Interviewer: The target is a DUF4376 domain-containing protein from Pseudomonadota: MGENQTKRHNNLRGGVYVKSIGKWFHSNDESRQQYTFLRTLDTLPPNLMWKTMDNSFVQLTKAILDELSLQLFLDEQADFTNAERHKAQMEQAESPLDYDFSDGWTETFAEVTDE

The starting nanobody is: EVQLVESGGGLVQAGGSLRLFCAASGFTLSNYVVAWLRQAPGKRREWVALISTHGYPSYADSVRDRFTISRDNAKNTVSLQMNSLKPEDTAIYFCAAIFSRPYTYYNFEPDADHWGQGTQVTVSS

Designer: All structures and outcomes here are computed predictions, not binding measurements.

Interviewer: Numbering each chain sequentially, what do the binder substitutions Y105W and Y106E do?

Designer: Predicted affinity decreases. In the starting CDR3, Tyr105 rests against the target's Leu48 and Trp50, while Tyr106 touches target Phe57 and pairs its backbone with Met49. The candidate has no reliable placement, and the two effects cannot be separated.

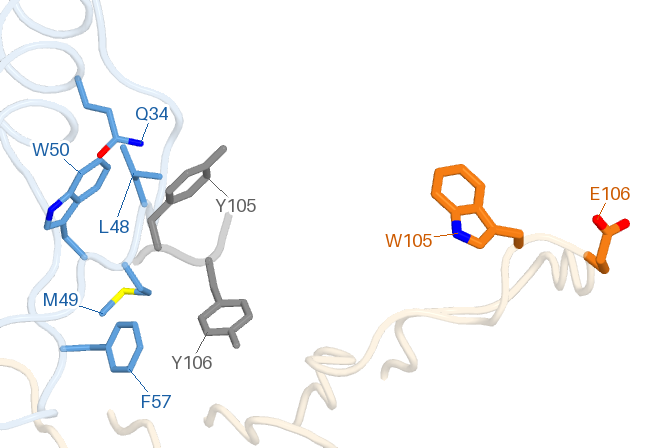
Y105W and Y106E are overlaid on the earlier pose, with old side chains gray, new ones orange, and target residues including Leu48, Met49, Trp50 and Phe57 blue. Here and below, any dashes link polar atoms that lie close in one sampled model; a bond that most other predictions lack is treated as absent in the text.

Interviewer: What about Y56H, in CDR2?

Designer: Predicted affinity is essentially unchanged. Histidine lies against the target's Asn55 as tyrosine does, so either ring seems to serve. The starting sequence remains the working design.

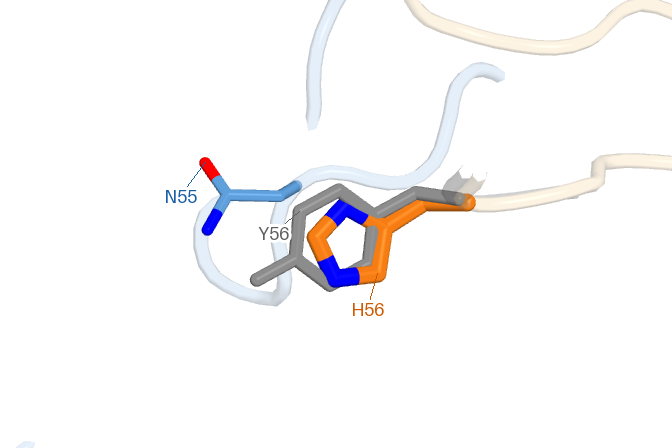
Y56H is shown beside target Asn55.

Interviewer: And L50Y, also in CDR2?

Designer: It decreases predicted affinity. The binder's Leu50 sits on the target's Met49 and Phe57, a hydrophobic patch on its strands. With tyrosine the binding mode becomes uncertain, perhaps because a larger, rigid ring fits poorly there.

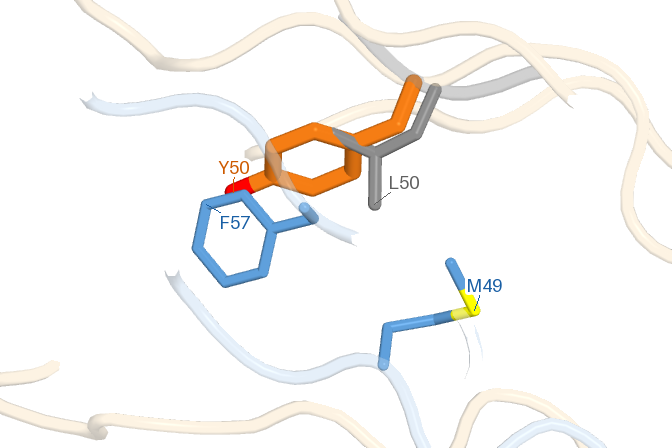
L50Y is shown with target Met49 and Phe57.

Interviewer: How does L50W fare?

Designer: Predicted affinity decreases here too, with no dependable arrangement against the target's Met49 and Phe57. Tryptophan offers plenty of hydrophobic surface, so size or shape is the likelier problem. Leucine stays.

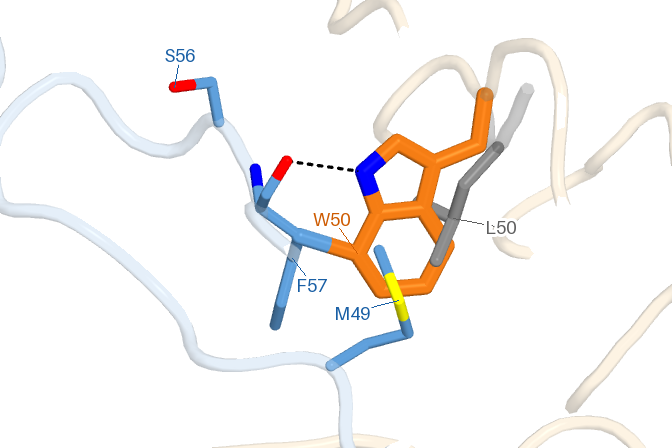
L50W appears near target Met49, Ser56 and Phe57.

Interviewer: What happens with E109N, in CDR3?

Designer: There is a decrease in predicted affinity. Glu109 hydrogen-bonds to Asn47 in a target loop. Asparagine is shorter and uncharged and may not sustain that bond, though the modelled complex is too uncertain to tell.

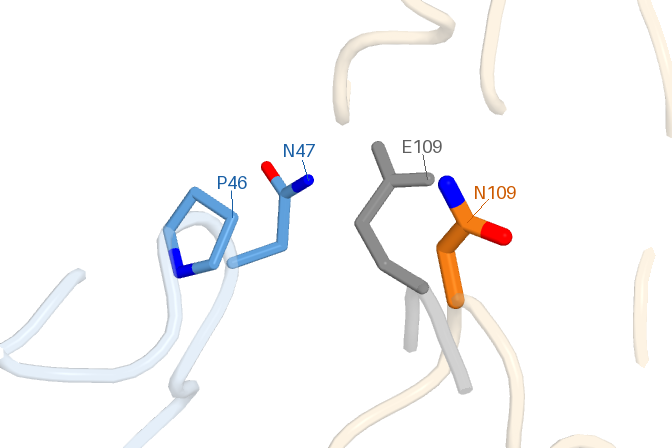
E109N is drawn with target Pro46 and Asn47.

Interviewer: Suppose L50Y is combined with F99R.

Designer: Predicted affinity decreases, and the binder has no clear position. Phe99, in CDR3, has no consistent target contact to begin with. Since replacing Leu50 with tyrosine is unfavorable alone, this says little about arginine.

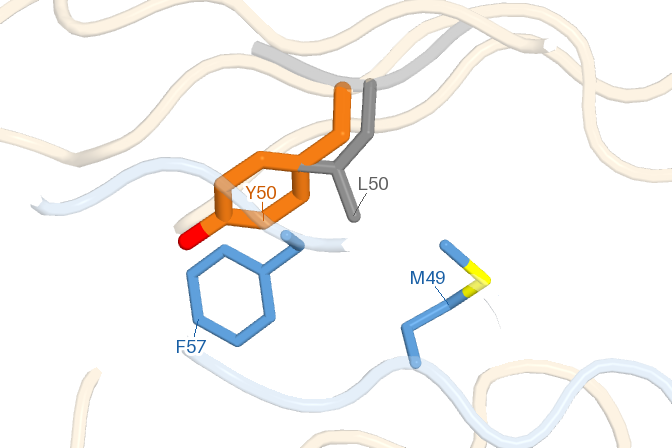
The L50Y substitution of this pair is shown with target Met49 and Phe57.

Interviewer: What about Y105A with Y106A?

Designer: That pair decreases predicted affinity and leaves no trustworthy pose. Alanine can still make backbone hydrogen bonds, but its methyl group probably cannot replace the rings that cover the target's Leu48, Trp50 and Phe57. Neither substitution is kept.

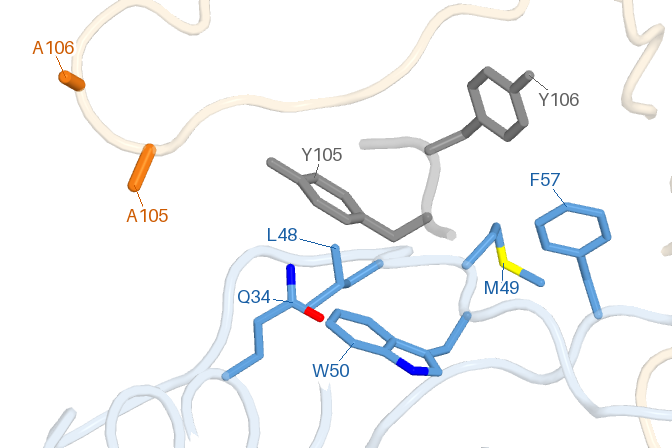
Y105A and Y106A are overlaid on the earlier pose near target Leu48, Met49, Trp50 and Phe57.

Interviewer: And H54V with Y56V, in CDR2?

Designer: Predicted affinity increases, and both enter the working design. Val56 keeps the contact with target Asn55 and adds the target's Ser56. Position 54 has no steady contact on either side of this change. A compact, branched side chain may fit this strand more closely, but neither valine can be credited alone.

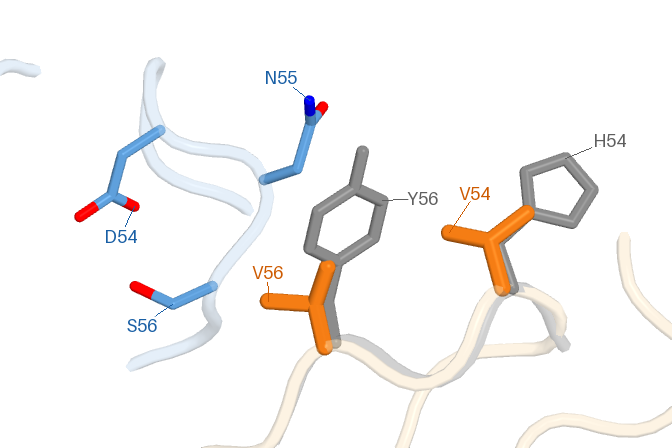
H54V and Y56V are shown with target Asp54, Asn55 and Ser56.

Interviewer: On that background, what do Y106A and F108Q do?

Designer: Predicted affinity decreases sharply. These CDR3 rings ordinarily meet the target's hydrophobic patch, Tyr106 at Phe57 and Phe108 at Met49. A small residue and a polar one plausibly leave it poorly covered, although the candidate cannot be placed with confidence.

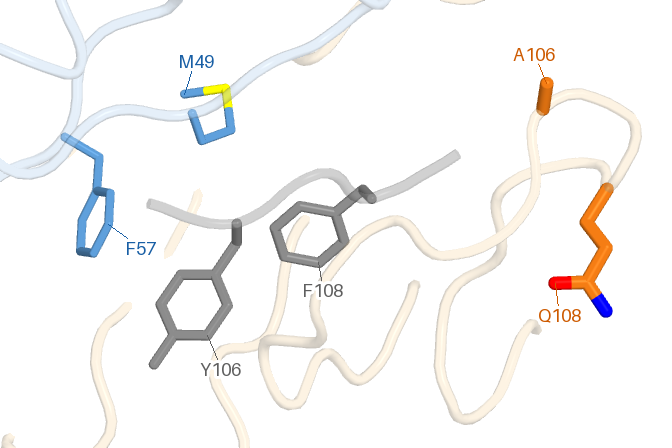
Y106A and F108Q are overlaid on the earlier pose beside target Met49 and Phe57.

Interviewer: How about Y105I?

Designer: Predicted affinity holds about level. Isoleucine contacts the target's Leu48 and Trp50 as tyrosine does, suggesting that hydrophobic bulk can serve here without an aromatic ring. The working design keeps tyrosine.

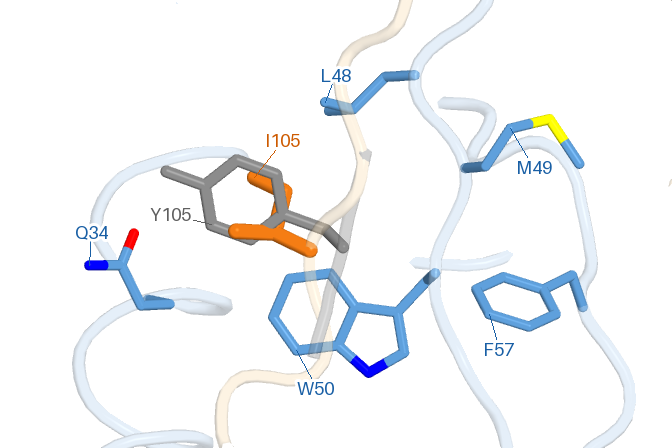
Y105I is shown among target residues including Leu48 and Trp50.

Interviewer: And Y106K?

Designer: The result is a large decrease in predicted affinity, with no reliable pose. Lysine puts a flexible, charged chain where a ring lies against target Phe57, probably a poor match for that nonpolar surface.

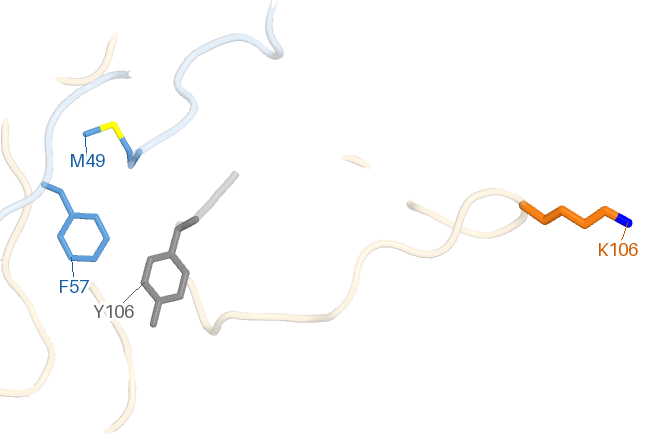
Y106K is overlaid on the earlier pose with target Met49 and Phe57.

Interviewer: What does Y105H give?

Designer: Predicted affinity decreases. Histidine still touches the target's Leu48 and Trp50, so the contacts alone do not explain it. Being more polar than tyrosine or isoleucine, it may gain less from burial there.

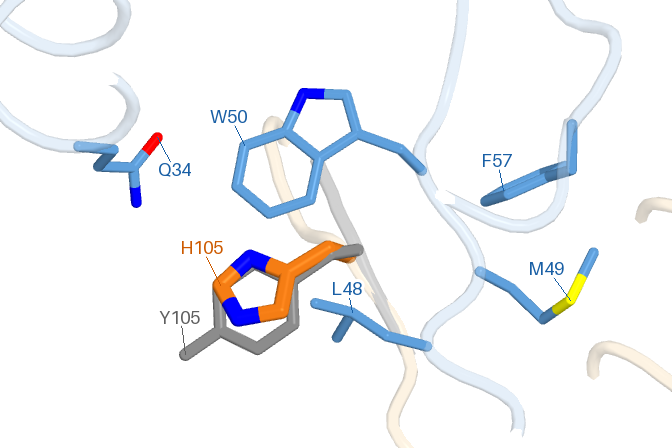
Y105H appears with target residues including Leu48 and Trp50.

Interviewer: What about Y106R?

Designer: It decreases predicted affinity greatly, and the binder's placement is unresolved. Arginine can stack on aromatic rings, yet it apparently cannot stand in for tyrosine against target Phe57. As with lysine, burying a charge may be costly.

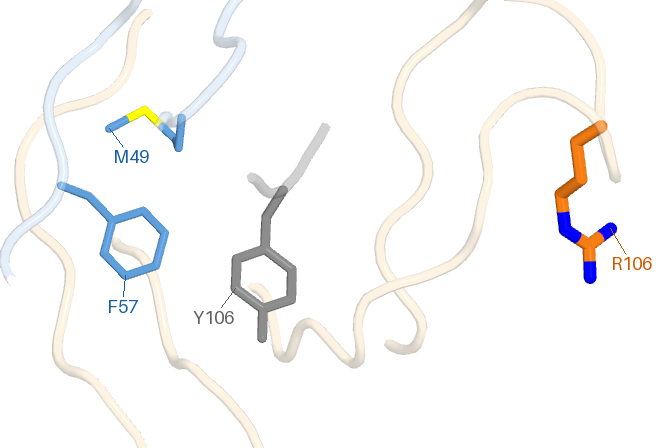
Y106R is overlaid on the earlier pose near target Met49 and Phe57.

Interviewer: How does T104G, in CDR3, turn out?

Designer: Predicted affinity increases, and glycine is carried forward. Thr104 makes a backbone-to-backbone hydrogen bond with target Lys51, whereas glycine only grazes the target's Gln34 and Trp50. The gains lie elsewhere: binder Arg101 forms a backbone hydrogen bond to Lys51, Tyr103 settles against target Asn28, and framework Trp47 hydrogen-bonds to target Gln59. Glycine's small size and backbone freedom may let the loop seat its other residues better.

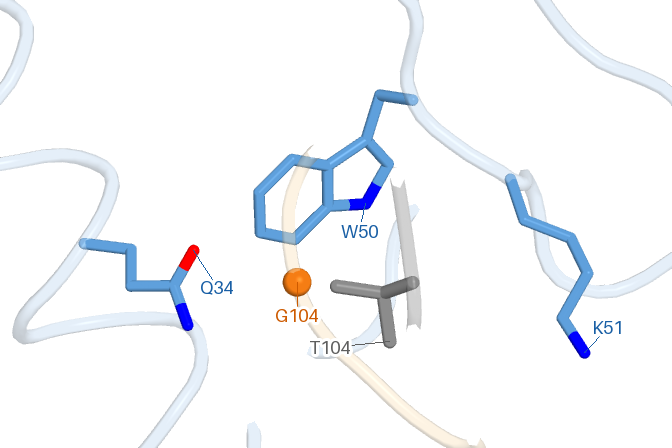
T104G is shown with target Gln34, Trp50 and Lys51.

Interviewer: And V33D, in CDR1?

Designer: This increases predicted affinity, so Asp33 joins the working design. It retains valine's contact with target Phe57 and adds a salt bridge to target Lys51. The binder's Ser100 and Tyr106 also gain hydrogen bonds to that lysine, and Pro102 gains a backbone hydrogen bond to target His26. The complementary charge seems to organize a polar network around Lys51.

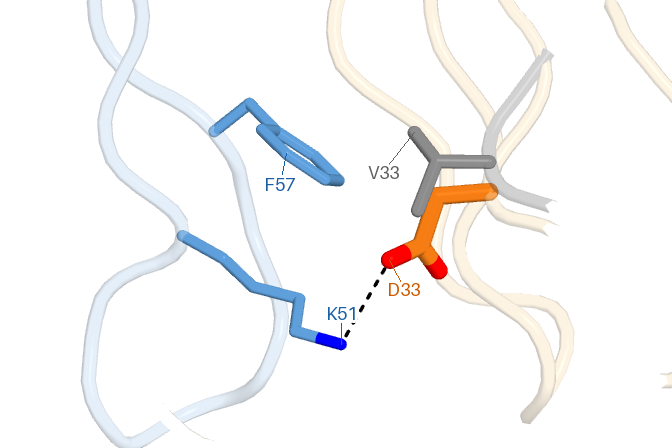
V33D is drawn beside target Lys51 and Phe57.

Interviewer: What happens with Y106D?

Designer: Predicted affinity decreases steeply. Aspartate keeps the backbone pairing with target Met49 and still touches Phe57, but loses tyrosine's packing against Met49 and Lys51 and its hydrogen bond to Lys51. Backbone hydrogen bonds from binder Pro102 to target His26 and from Tyr105 to target Gln34 also disappear, although Gly104 gains one with Lys51. Backbone pairing appears insufficient without the ring.

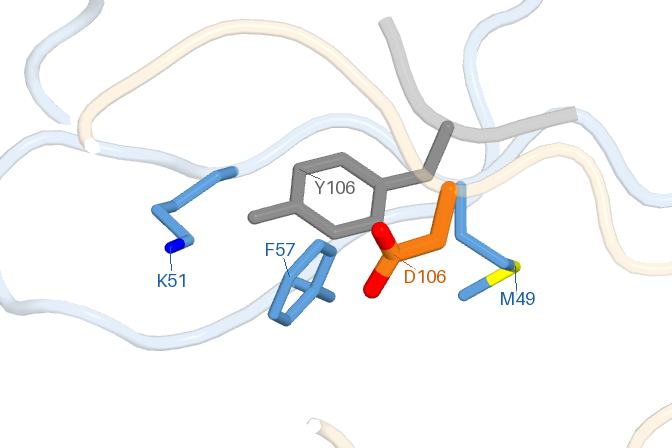
Y106D is shown with target Met49, Lys51 and Phe57.

Interviewer: What about G104Y?

Designer: A large decrease in predicted affinity follows. Despite its size, tyrosine only brushes the target's Gln34, Met49 and Lys51. Meanwhile the binder's Leu50, Pro102 and Tyr103 lose their respective contacts with target Met49, His26 and Asn28. The added bulk probably displaces the loop.

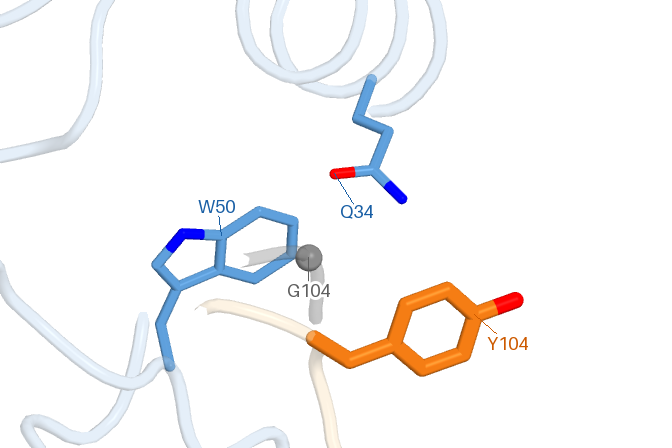
G104Y appears near target Gln34 and Trp50.

Interviewer: And S58R, in CDR2?

Designer: Predicted affinity decreases. Like serine, arginine touches target Phe57 and hydrogen-bonds to its backbone, and binder Ser52 even gains a bond to the backbone of target Asn55. The contacts do not account for this outcome. Serine stays.

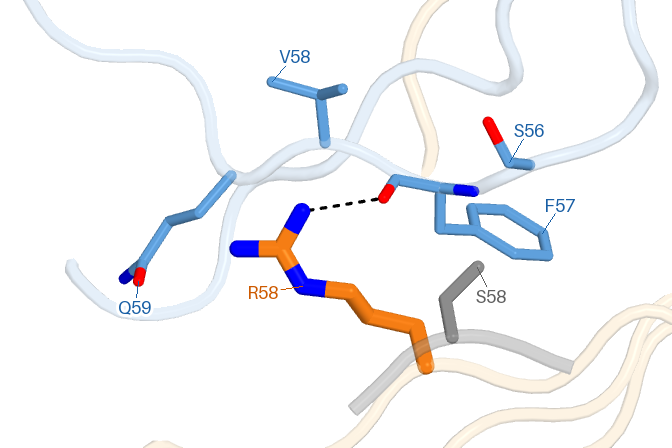
S58R is shown along target Ser56, Phe57, Val58 and Gln59.

Interviewer: What do D33E and G104D do together?

Designer: They decrease predicted affinity substantially. Glu33 preserves the salt bridge to target Lys51 and the Phe57 contact. Asp104 engages the target more than glycine does, hydrogen-bonding to Ser31, resting on Trp50 and pairing backbones with Lys51. However, binder Ser100 and Arg101 lose their bonds to Lys51, and Pro102 loses its bond to target His26. Those losses may outweigh the local gains, and either substitution could be responsible.

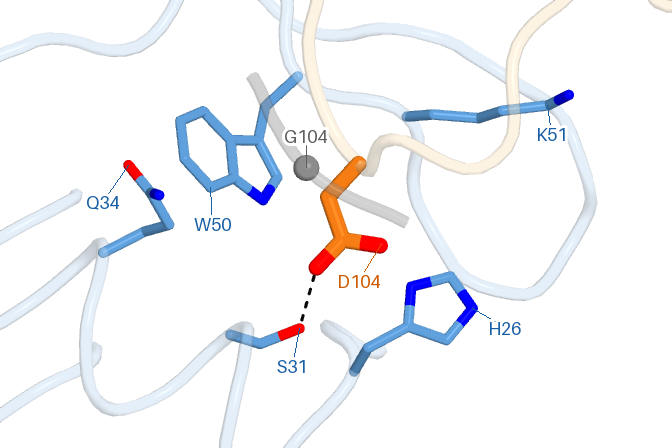
The G104D substitution of this pair is shown with target His26, Ser31, Gln34, Trp50 and Lys51.

Interviewer: Which candidate ranks highest overall?

Designer: The one carrying V33D, H54V, Y56V and T104G, whose predicted affinity is far above the start's and whose interface is confidently modelled: EVQLVESGGGLVQAGGSLRLFCAASGFTLSNYDVAWLRQAPGKRREWVALISTVGVPSYADSVRDRFTISRDNAKNTVSLQMNSLKPEDTAIYFCAAIFSRPYGYYNFEPDADHWGQGTQVTVSS

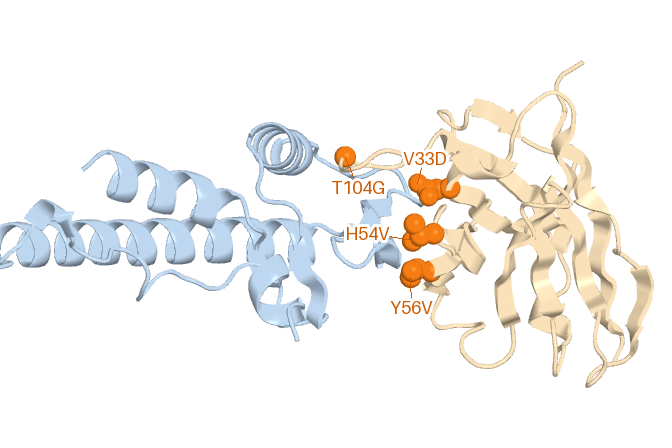
The final complex shows the target in pale blue and the binder in pale orange, with side chains that differ from the start as orange spheres.

Interviewer: What does this target want from a binder?

Designer: The predictions favor well-fitted hydrophobic cover over the target's Leu48, Met49, Trp50 and Phe57. On the binder, that means tyrosine at 106, leucine rather than a large ring at 50, and tyrosine or isoleucine rather than histidine at 105. Beside that patch, they favor aspartate at 33 to pair with target Lys51, and glycine at 104, which seems to help neighboring CDR3 residues reach the target.

In CDR2, they favor the valine pair at 54 and 56, both against target Asn55 in the final model, and serine over arginine at 58. Framework Arg45 and Trp47 add backbone hydrogen bonds to target Asn47, and glutamate is preferred to asparagine at 109. The clearest things to avoid are a charged residue at 106, bulk at 104, and new local contacts that come at the expense of the network around the target's Lys51.